# Side-chain edits in a minibinder for an acyl carrier protein

The target is an acyl carrier protein from an unclassified Polyangium.

Target sequence: MNMVTVESIRSFIRENMVSNHRNAALGDDDDIFKLGFVSSMTALKLVNFVETECGVTVDNDDLDVSTFSTVNRIVAFIERKLGTTLSR

Starting binder sequence: MKTIEELVEEIIEDVKEILKEMGIDEEEFKEYFEEMIKKAKKLSPEEKEEYKKELEEELEELEKLIEEEPEKKLRYLLVYIINEALIDSLDN

Backbone model:
Amino acid sequence: MNMVTVESIRSFIRENMVSNHRNAALGDDDDIFKLGFVSSMTALKLVNFVETECGVTVDNDDLDVSTFSTVNRIVAFIERKLGTTLSR
Amino acid sequence: MKTIEELVEEIIEDVKEILKEMGIDEEEFKEYFEEMIKKAKKLSPEEKEEYKKELEEELEELEKLIEEEPEKKLRYLLVYIINEALIDSLDN
Repeated sequence: MNMVTVESIRSFIRENMVSNHRNAALGDDDDIFKLGFVSSMTALKLVNFVETECGVTVDNDDLDVSTFSTVNRIVAFIERKLGTTLSR
Repeated sequence: MKTIEELVEEIIEDVKEILKEMGIDEEEFKEYFEEMIKKAKKLSPEEKEEYKKELEEELEELEKLIEEEPEKKLRYLLVYIINEALIDSLDN
């Protein structure tokens, strides 16, 4: 029962950034798909990570390309599903 | 040899039902996929070969995930089809 934090999301993305961008700075509003920071496989792992760590289900109504496109949007999704504010 | 537009049209046809069931906007998907192909085509021959091997390894992982977690089949199949299309684009 580990609590997900904003830093957990940042760390997951940073640890899985593609080799071309391994040293790139990750801002909380950077679109990780448009910038090419992550692969489709990493996007899939991110969705699974959020479901597992937060105990939520990402439903078909929740799967929009933009929902998982930035740290801030991912955090907003989690906060919406849990009804709480994540620690930083 | 297929153009980027032809590759995009083929994958959209392959994934159209999946995108609809997952609630993913088709036009947003098309935009992201076009960018993936454009970046892949700019890779050096050595980088393309390395990327292709990585994509192929991911296909094997996805096949396992589909067997282990069939309730999540659509998301795994979408990425599977994306990876197949990218591999095809690297051969051109």

All structures and outcomes described here come from computed predictions, not from measurements.

## Met22Leu

If Met22Leu is applied to the binder, predicted binding stays flat. Met22, in the binder's first helix, rests against Leu63 of the target, and leucine does the same. Elsewhere, binder Tyr32 gains a hydrogen bond to target Ser40. Either nonpolar side chain seems adequate here, and the starting design remains the parent sequence, the best so far and the basis for the next mutant.

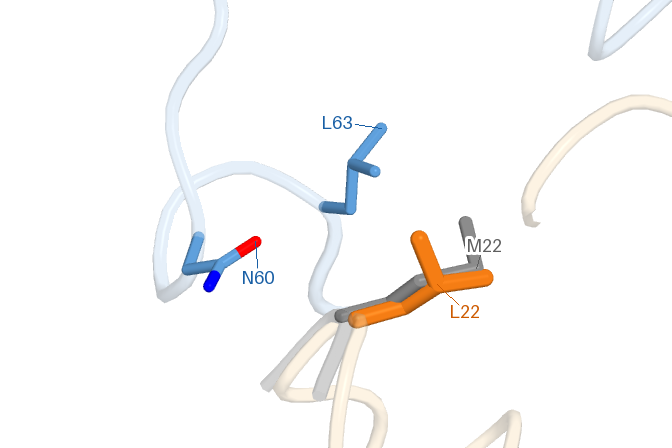
Met22Leu, with the old side chain in gray, the new one in orange, and target residues Asn60 and Leu63 in blue. Throughout, dashed lines are the polar contacts of just the one model drawn; a bond that most other predictions lack is treated as absent in the text.

## Glu28Arg

The thing to know about Glu28Arg is that it leaves the modelled interaction about as strong as before. Glu28, in the binder's second helix, touches target Val65 but lies near the like charge of target Asp64. Arginine forms a salt bridge with Asp64 and gives up the Val65 contact. The gain and the loss may cancel, and the edit is not kept.

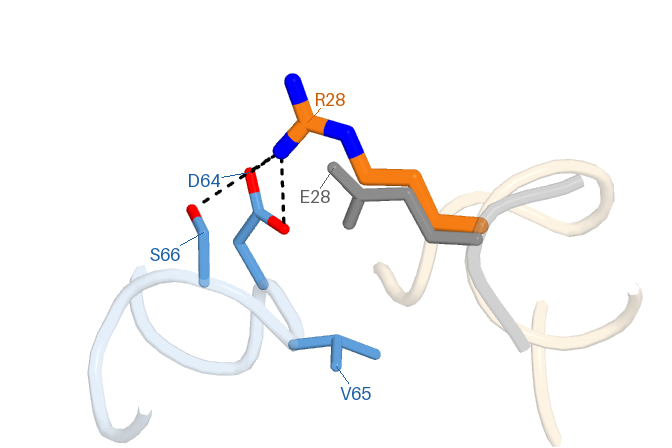
Glu28Arg beside target Asp64, Val65 and Ser66.

## Glu58Leu

A note on Glu58Leu: it greatly weakens predicted affinity. Glu58, in the binder's third helix, lies against target Met41. Leucine might seem a natural partner for methionine, yet the mutant cannot be placed reliably on the target. Glutamate apparently supplies something beyond nonpolar contact, and it is retained.

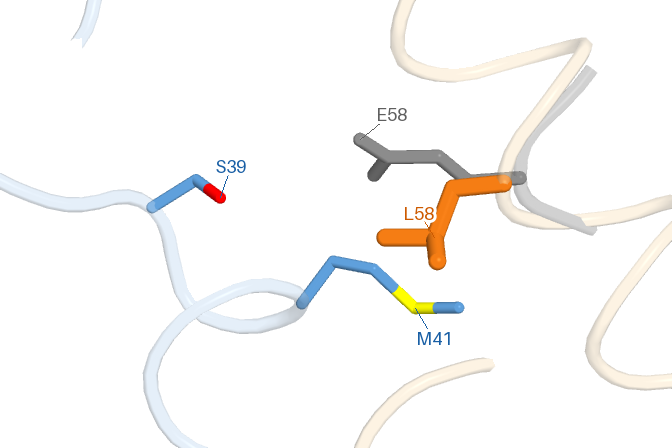
Glu58Leu laid onto the pose of the parent sequence, with target Ser39 and Met41.

## Gly23Val

With Gly23Val applied, binding is expected to hold level. Gly23, in the loop after the binder's first helix, only grazes target Asn60 and Leu63, whereas valine settles against target Asp61. Binder Arg75 gains contact with Leu63 and a hydrogen bond to the backbone of target Val58. In exchange, binder Glu21 loses its backbone hydrogen bond to Asn60, and binder Ile24 leaves Leu63. The contacts shift without net benefit, so glycine stays.

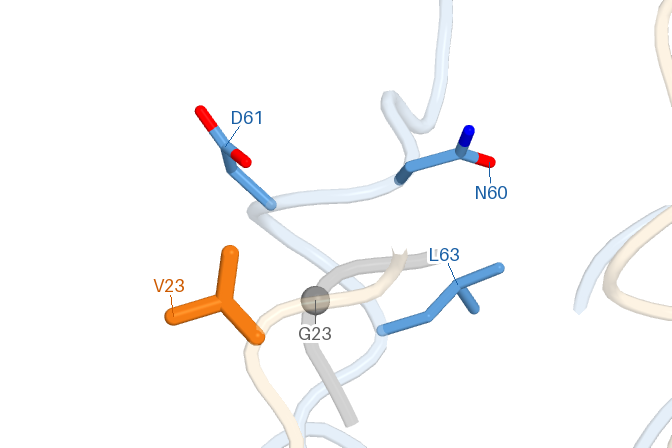
Gly23Val with target Asn60, Asp61 and Leu63.

## Glu31Gln

The main point about Glu31Gln is that it leaves the predicted interaction alone. In this position on the binder's second helix, neither the acid nor the amide makes a lasting contact with the target. That may be why removing the charge matters so little. The parent sequence is unchanged.

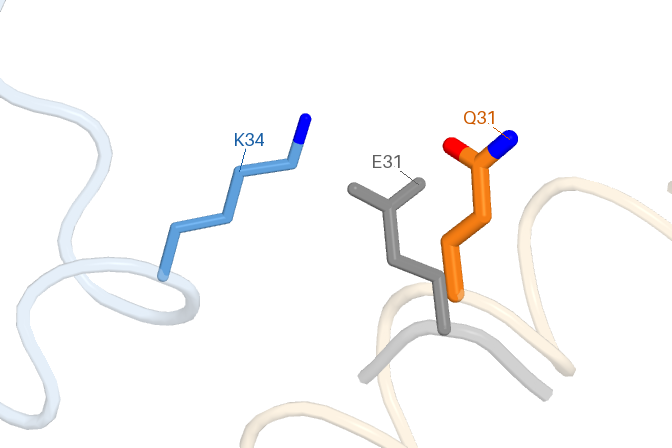
Glu31Gln shown with target Lys34.

## Lys39Val

As for Lys39Val, computed affinity remains much as it is. Lys39, in the binder's second helix, donates a hydrogen bond to the backbone of target Lys34. Valine has no side-chain donor and finds no steady partner, and binder Met22 also loses touch with target Leu63. These contacts appear dispensable in this setting, but the edit offers no advantage and is dropped.

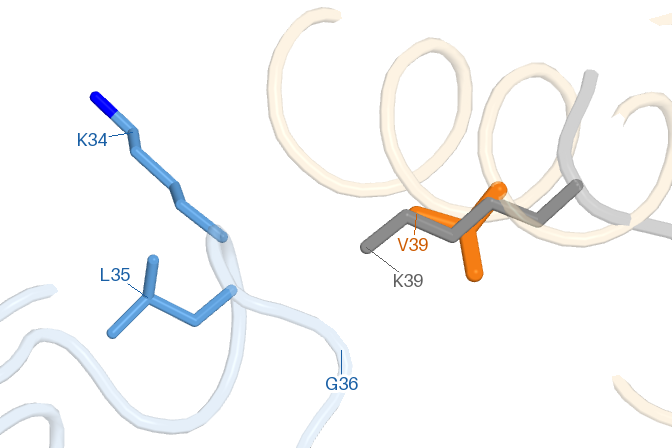
Lys39Val with target Lys34, Leu35 and Gly36.

## Glu61Ser

If Glu61Ser is applied, predicted binding goes down. Glu61, in the binder's third helix, leans on target Met41, while the serine mutant has no dependable bound arrangement. Serine is plausibly too short to cover the methionine as glutamate's methylene groups can, although the lost charge could also matter. Glutamate stays.

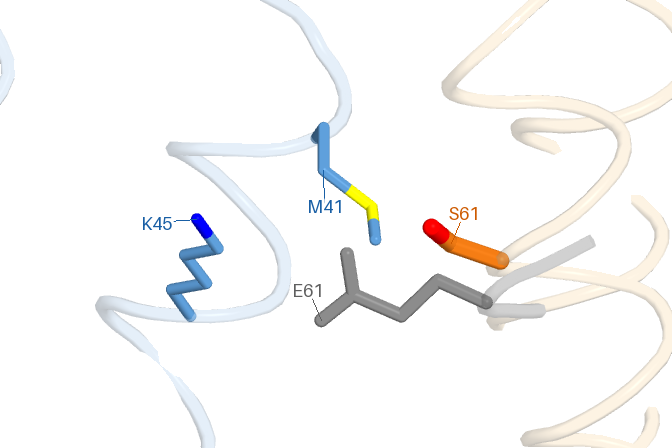
Glu61Ser with target Met41 and Lys45.

## Glu31Asp

What matters about Glu31Asp is that the modelled interaction is essentially unaffected. The edit keeps the charge on the binder's second helix but shortens its reach, and aspartate, like glutamate, forms no persistent target contact. In this parent sequence, the position seems indifferent to modest changes of length or charge. The edit is not adopted.

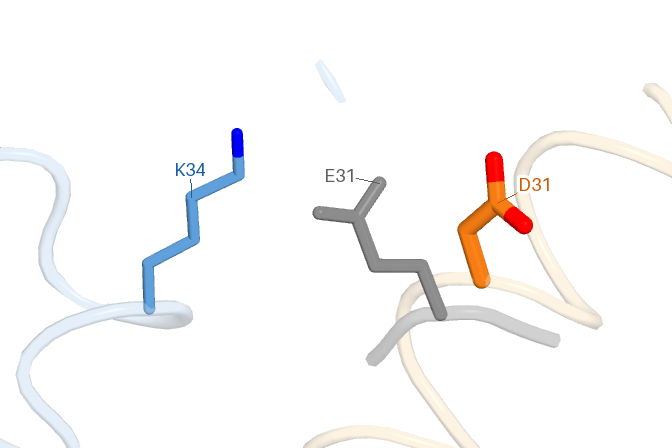
Glu31Asp shown with target Lys34.

## Glu58Ile

A note on Glu58Ile: it sharply lowers predicted affinity. The binder's glutamate against target Met41 gives way to a branched hydrocarbon, and no trustworthy pose emerges. Isoleucine suits a helix less well than leucine does, but both fare badly here, which points to their shared loss of the carboxylate. The parent sequence stands.

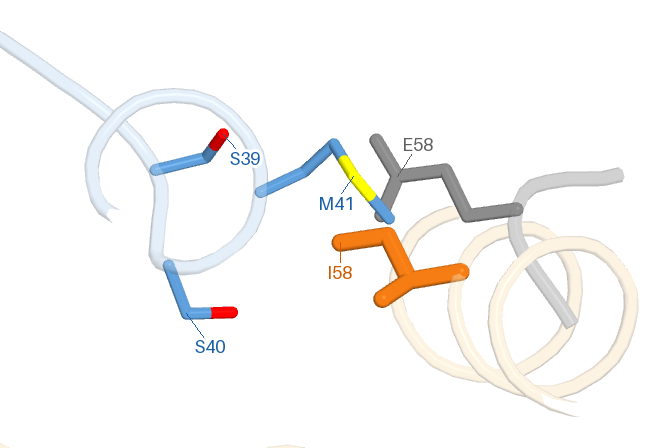
Glu58Ile with target Ser39, Ser40 and Met41.

## Met22Asn

When Met22Asn is applied, binding is predicted to fall. Methionine gives the binder's first helix a nonpolar contact with target Leu63, whereas the mutant's placement is too uncertain for contacts to be assigned. Since leucine is tolerated here, the likely difficulty is that a short, polar amide makes a poor neighbor for a hydrocarbon side chain. Methionine is kept.

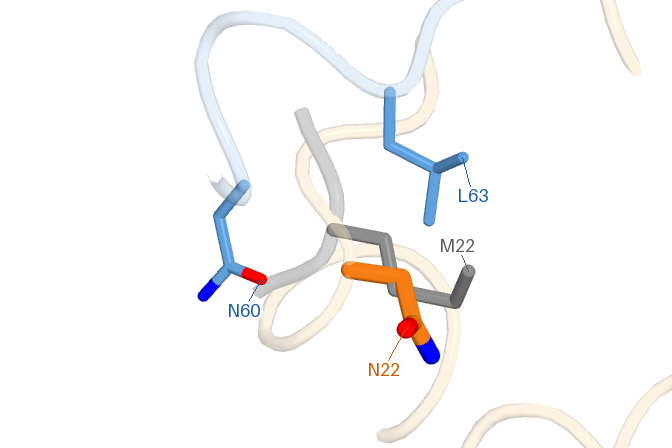
Met22Asn with target Asn60 and Leu63.

## Leu43Lys

The thing to know about Leu43Lys is that the computed interaction is about equally strong. From the loop between the binder's second and third helices, either side chain merely brushes target Asn20. Binder Glu28 gains a hydrogen bond to target Ser66, and binder Lys39 meets target Gly36, but these additions bring no clear benefit. The edit is set aside.

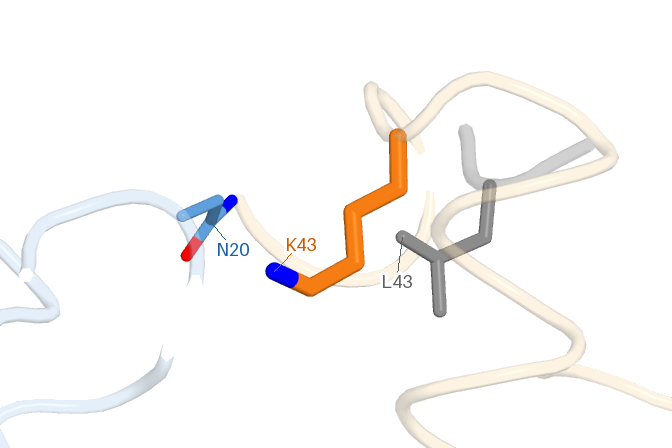
Leu43Lys near target Asn20.

## Glu58Arg

As for Glu58Arg, it severely weakens predicted affinity. A longer, positively charged side chain replaces the binder's glutamate at target Met41, and the complex can no longer be modelled with confidence. Taken with the leucine and isoleucine mutants, this suggests that polarity alone is not enough and that the site prefers an acid. Glu58 remains.

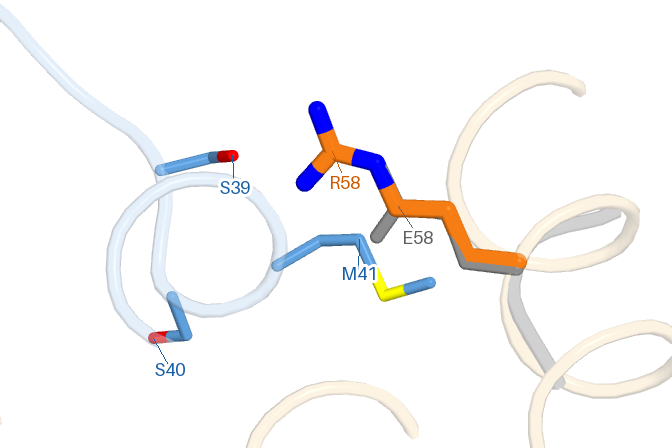
Glu58Arg superimposed on the pose of the parent sequence, with target Ser39, Ser40 and Met41.

## Arg75Gln

If Arg75Gln is applied, predicted binding goes up by a large margin. Arg75, in the binder's fourth helix, lies against target Leu44, hydrogen-bonds to target Asn48 and forms a salt bridge with target Glu51. Glutamine keeps only the Leu44 contact.

Meanwhile, the binder's second helix gains contacts: Glu28 hydrogen-bonds to target Ser66, Glu31 meets target Lys34, and Tyr32 presses against target Asp31. Binder Met22 loses its packing with target Leu63, and binder Lys39 its hydrogen bond to the Lys34 backbone. The smaller, neutral glutamine may let the binder seat itself better overall, though the local contacts alone do not explain the gain. This mutant becomes the parent sequence.

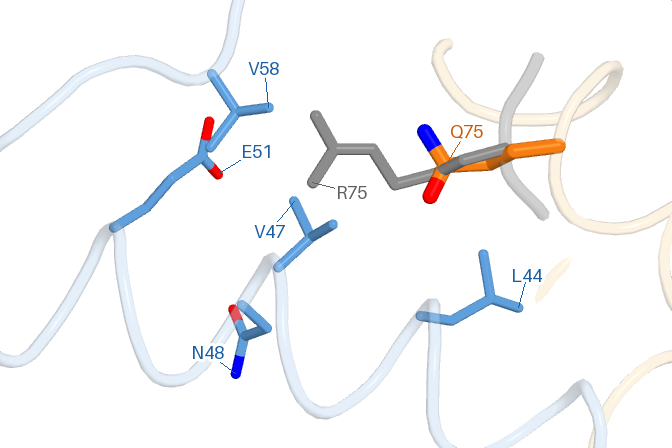
Arg75Gln with target Leu44, Val47, Asn48, Glu51 and Val58.

## Ile82Met

The main point about Ile82Met is that it weakens the predicted interaction relative to the new parent sequence. Both side chains reach target Ser40 from the binder's fourth helix, and in the mutant binder Met36 touches that serine too. The contacts do not account for the decline, although flexible methionine may cost more to hold in place than compact isoleucine. Isoleucine is retained.

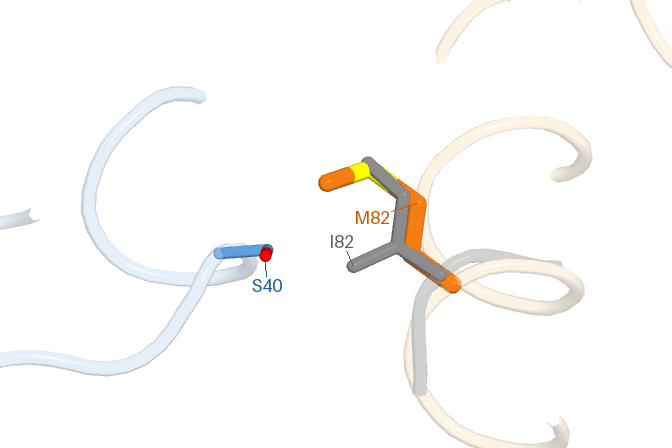
Ile82Met beside target Ser40.

## Glu58Asp

A note on Glu58Asp: it reduces modelled affinity. In the current parent sequence, binder Glu58 hydrogen-bonds to target Ser39 as well as touching target Met41. Aspartate preserves these contacts, but binder Val79 loses its own contact with Met41. The shorter acid may reach its partners only by disturbing nearby packing, so length appears to count along with charge. The edit is dropped.

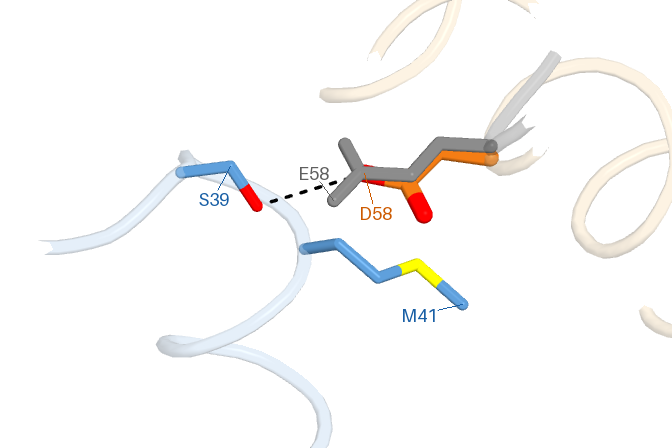
Glu58Asp with target Ser39 and Met41.

## Met22Leu in the Gln75 background

If Met22Leu is applied to the binder that carries Gln75, expected binding stays flat. Methionine now only skims target Asn60 and Leu63, and so does leucine. Binder Glu28 gains a hydrogen bond to the backbone of target Val65, with no evident benefit. The two nonpolar residues again seem interchangeable, and methionine stays.

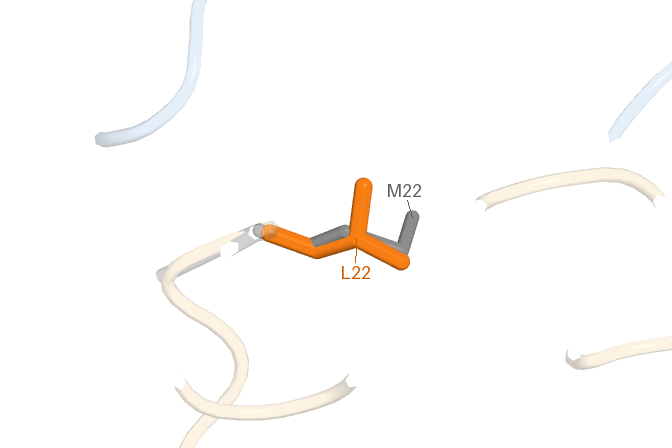
Met22Leu, with no target residue close enough to be drawn.

## Lys39Asn

The thing to know about Lys39Asn is that it strengthens the predicted interaction. In this parent sequence, binder Lys39 rests on target Leu35 and no longer bonds to the backbone of target Lys34. Asparagine exchanges that packing for a renewed backbone hydrogen bond, which a short amide may hold with less loss of flexibility than lysine. Valine's neutral result arose with Arg75 still present, so the bond's value may depend on both donor and setting. The edit joins Arg75Gln in the parent sequence.

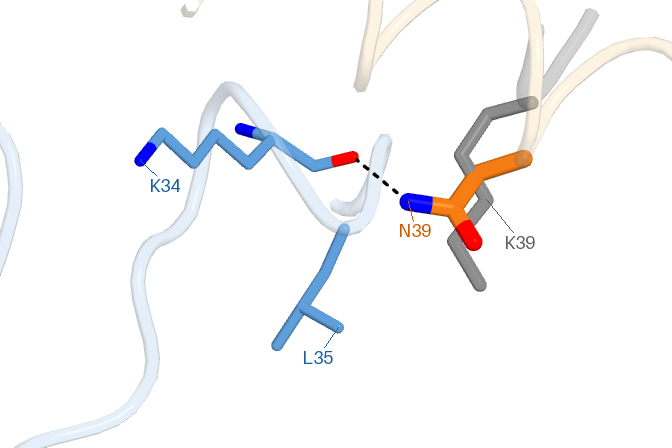
Lys39Asn with target Lys34 and Leu35.

## Phe29Leu

As for Phe29Leu, it lowers computed affinity. Phe29, in the binder's second helix, sits against target Val65. Leucine keeps that contact, and binder Glu54 gains one with target Ser19, so the contacts offer no direct explanation. The larger aromatic ring may fill the space better or brace the binder's own helices. Phenylalanine is kept.

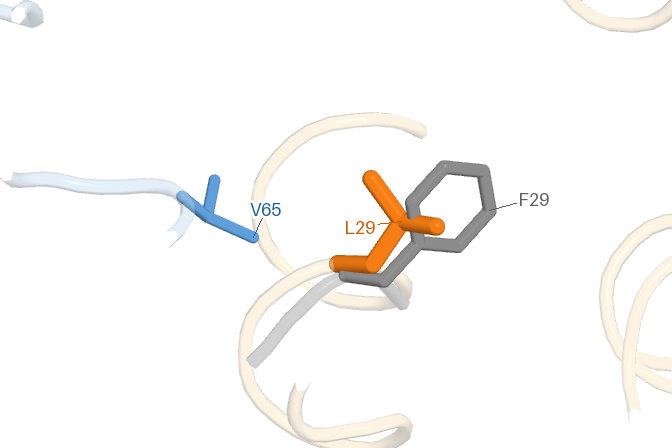
Phe29Leu beside target Val65.

## Arg75Gln+Lys39Asn

The best design overall is Arg75Gln+Lys39Asn. It is predicted to bind far better than the starting design, and its interface is modelled with confidence.

Final binder sequence: MKTIEELVEEIIEDVKEILKEMGIDEEEFKEYFEEMIKNAKKLSPEEKEEYKKELEEELEELEKLIEEEPEKKLQYLLVYIINEALIDSLDN

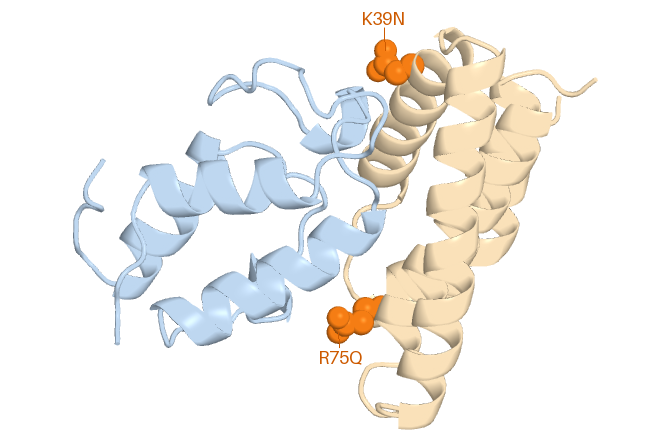
The whole final complex, with the target in pale blue, the binder in pale orange and the side chains of Arg75Gln+Lys39Asn as orange spheres.

## What the target wants from a binder

The predictions favor close packing over the target's helical Ser40, Met41 and Leu44. Binder Val79 spans this patch, with binder Glu58, Glu61 and Leu62 around the methionine, Gln75 and Tyr76 on the leucine, and Ile82 on the serine. Binder position 58 calls for glutamate, which also hydrogen-bonds to target Ser39. Glutamate is preferred to serine at 61, isoleucine to methionine at 82, and glutamine strongly to arginine at 75.

On the binder's second helix, the predictions favor phenylalanine at 29 against target Val65 and asparagine at 39 for the backbone of target Lys34. Binder Tyr32 packs broadly and hydrogen-bonds to target Asp31 and Ser69, while binder Glu47, Glu50, Tyr51 and Glu54, in the third helix, meet the target loop from Val18 to Asn20. These positions are unedited, so their preferences remain unknown. Binder Glu31 ends in a salt bridge with target Lys34, so its earlier tolerance may no longer hold. At binder position 22, a nonpolar methionine or leucine serves.

The predictions argue most strongly against hydrophobic or basic replacements for binder Glu58, and also against shortening Glu58 or Glu61 or placing a small polar residue at 22. They give no reason to pursue salt bridges for their own sake: the one formed with target Asp64 brings no gain, and the largest predicted improvement comes with giving up the one to target Glu51.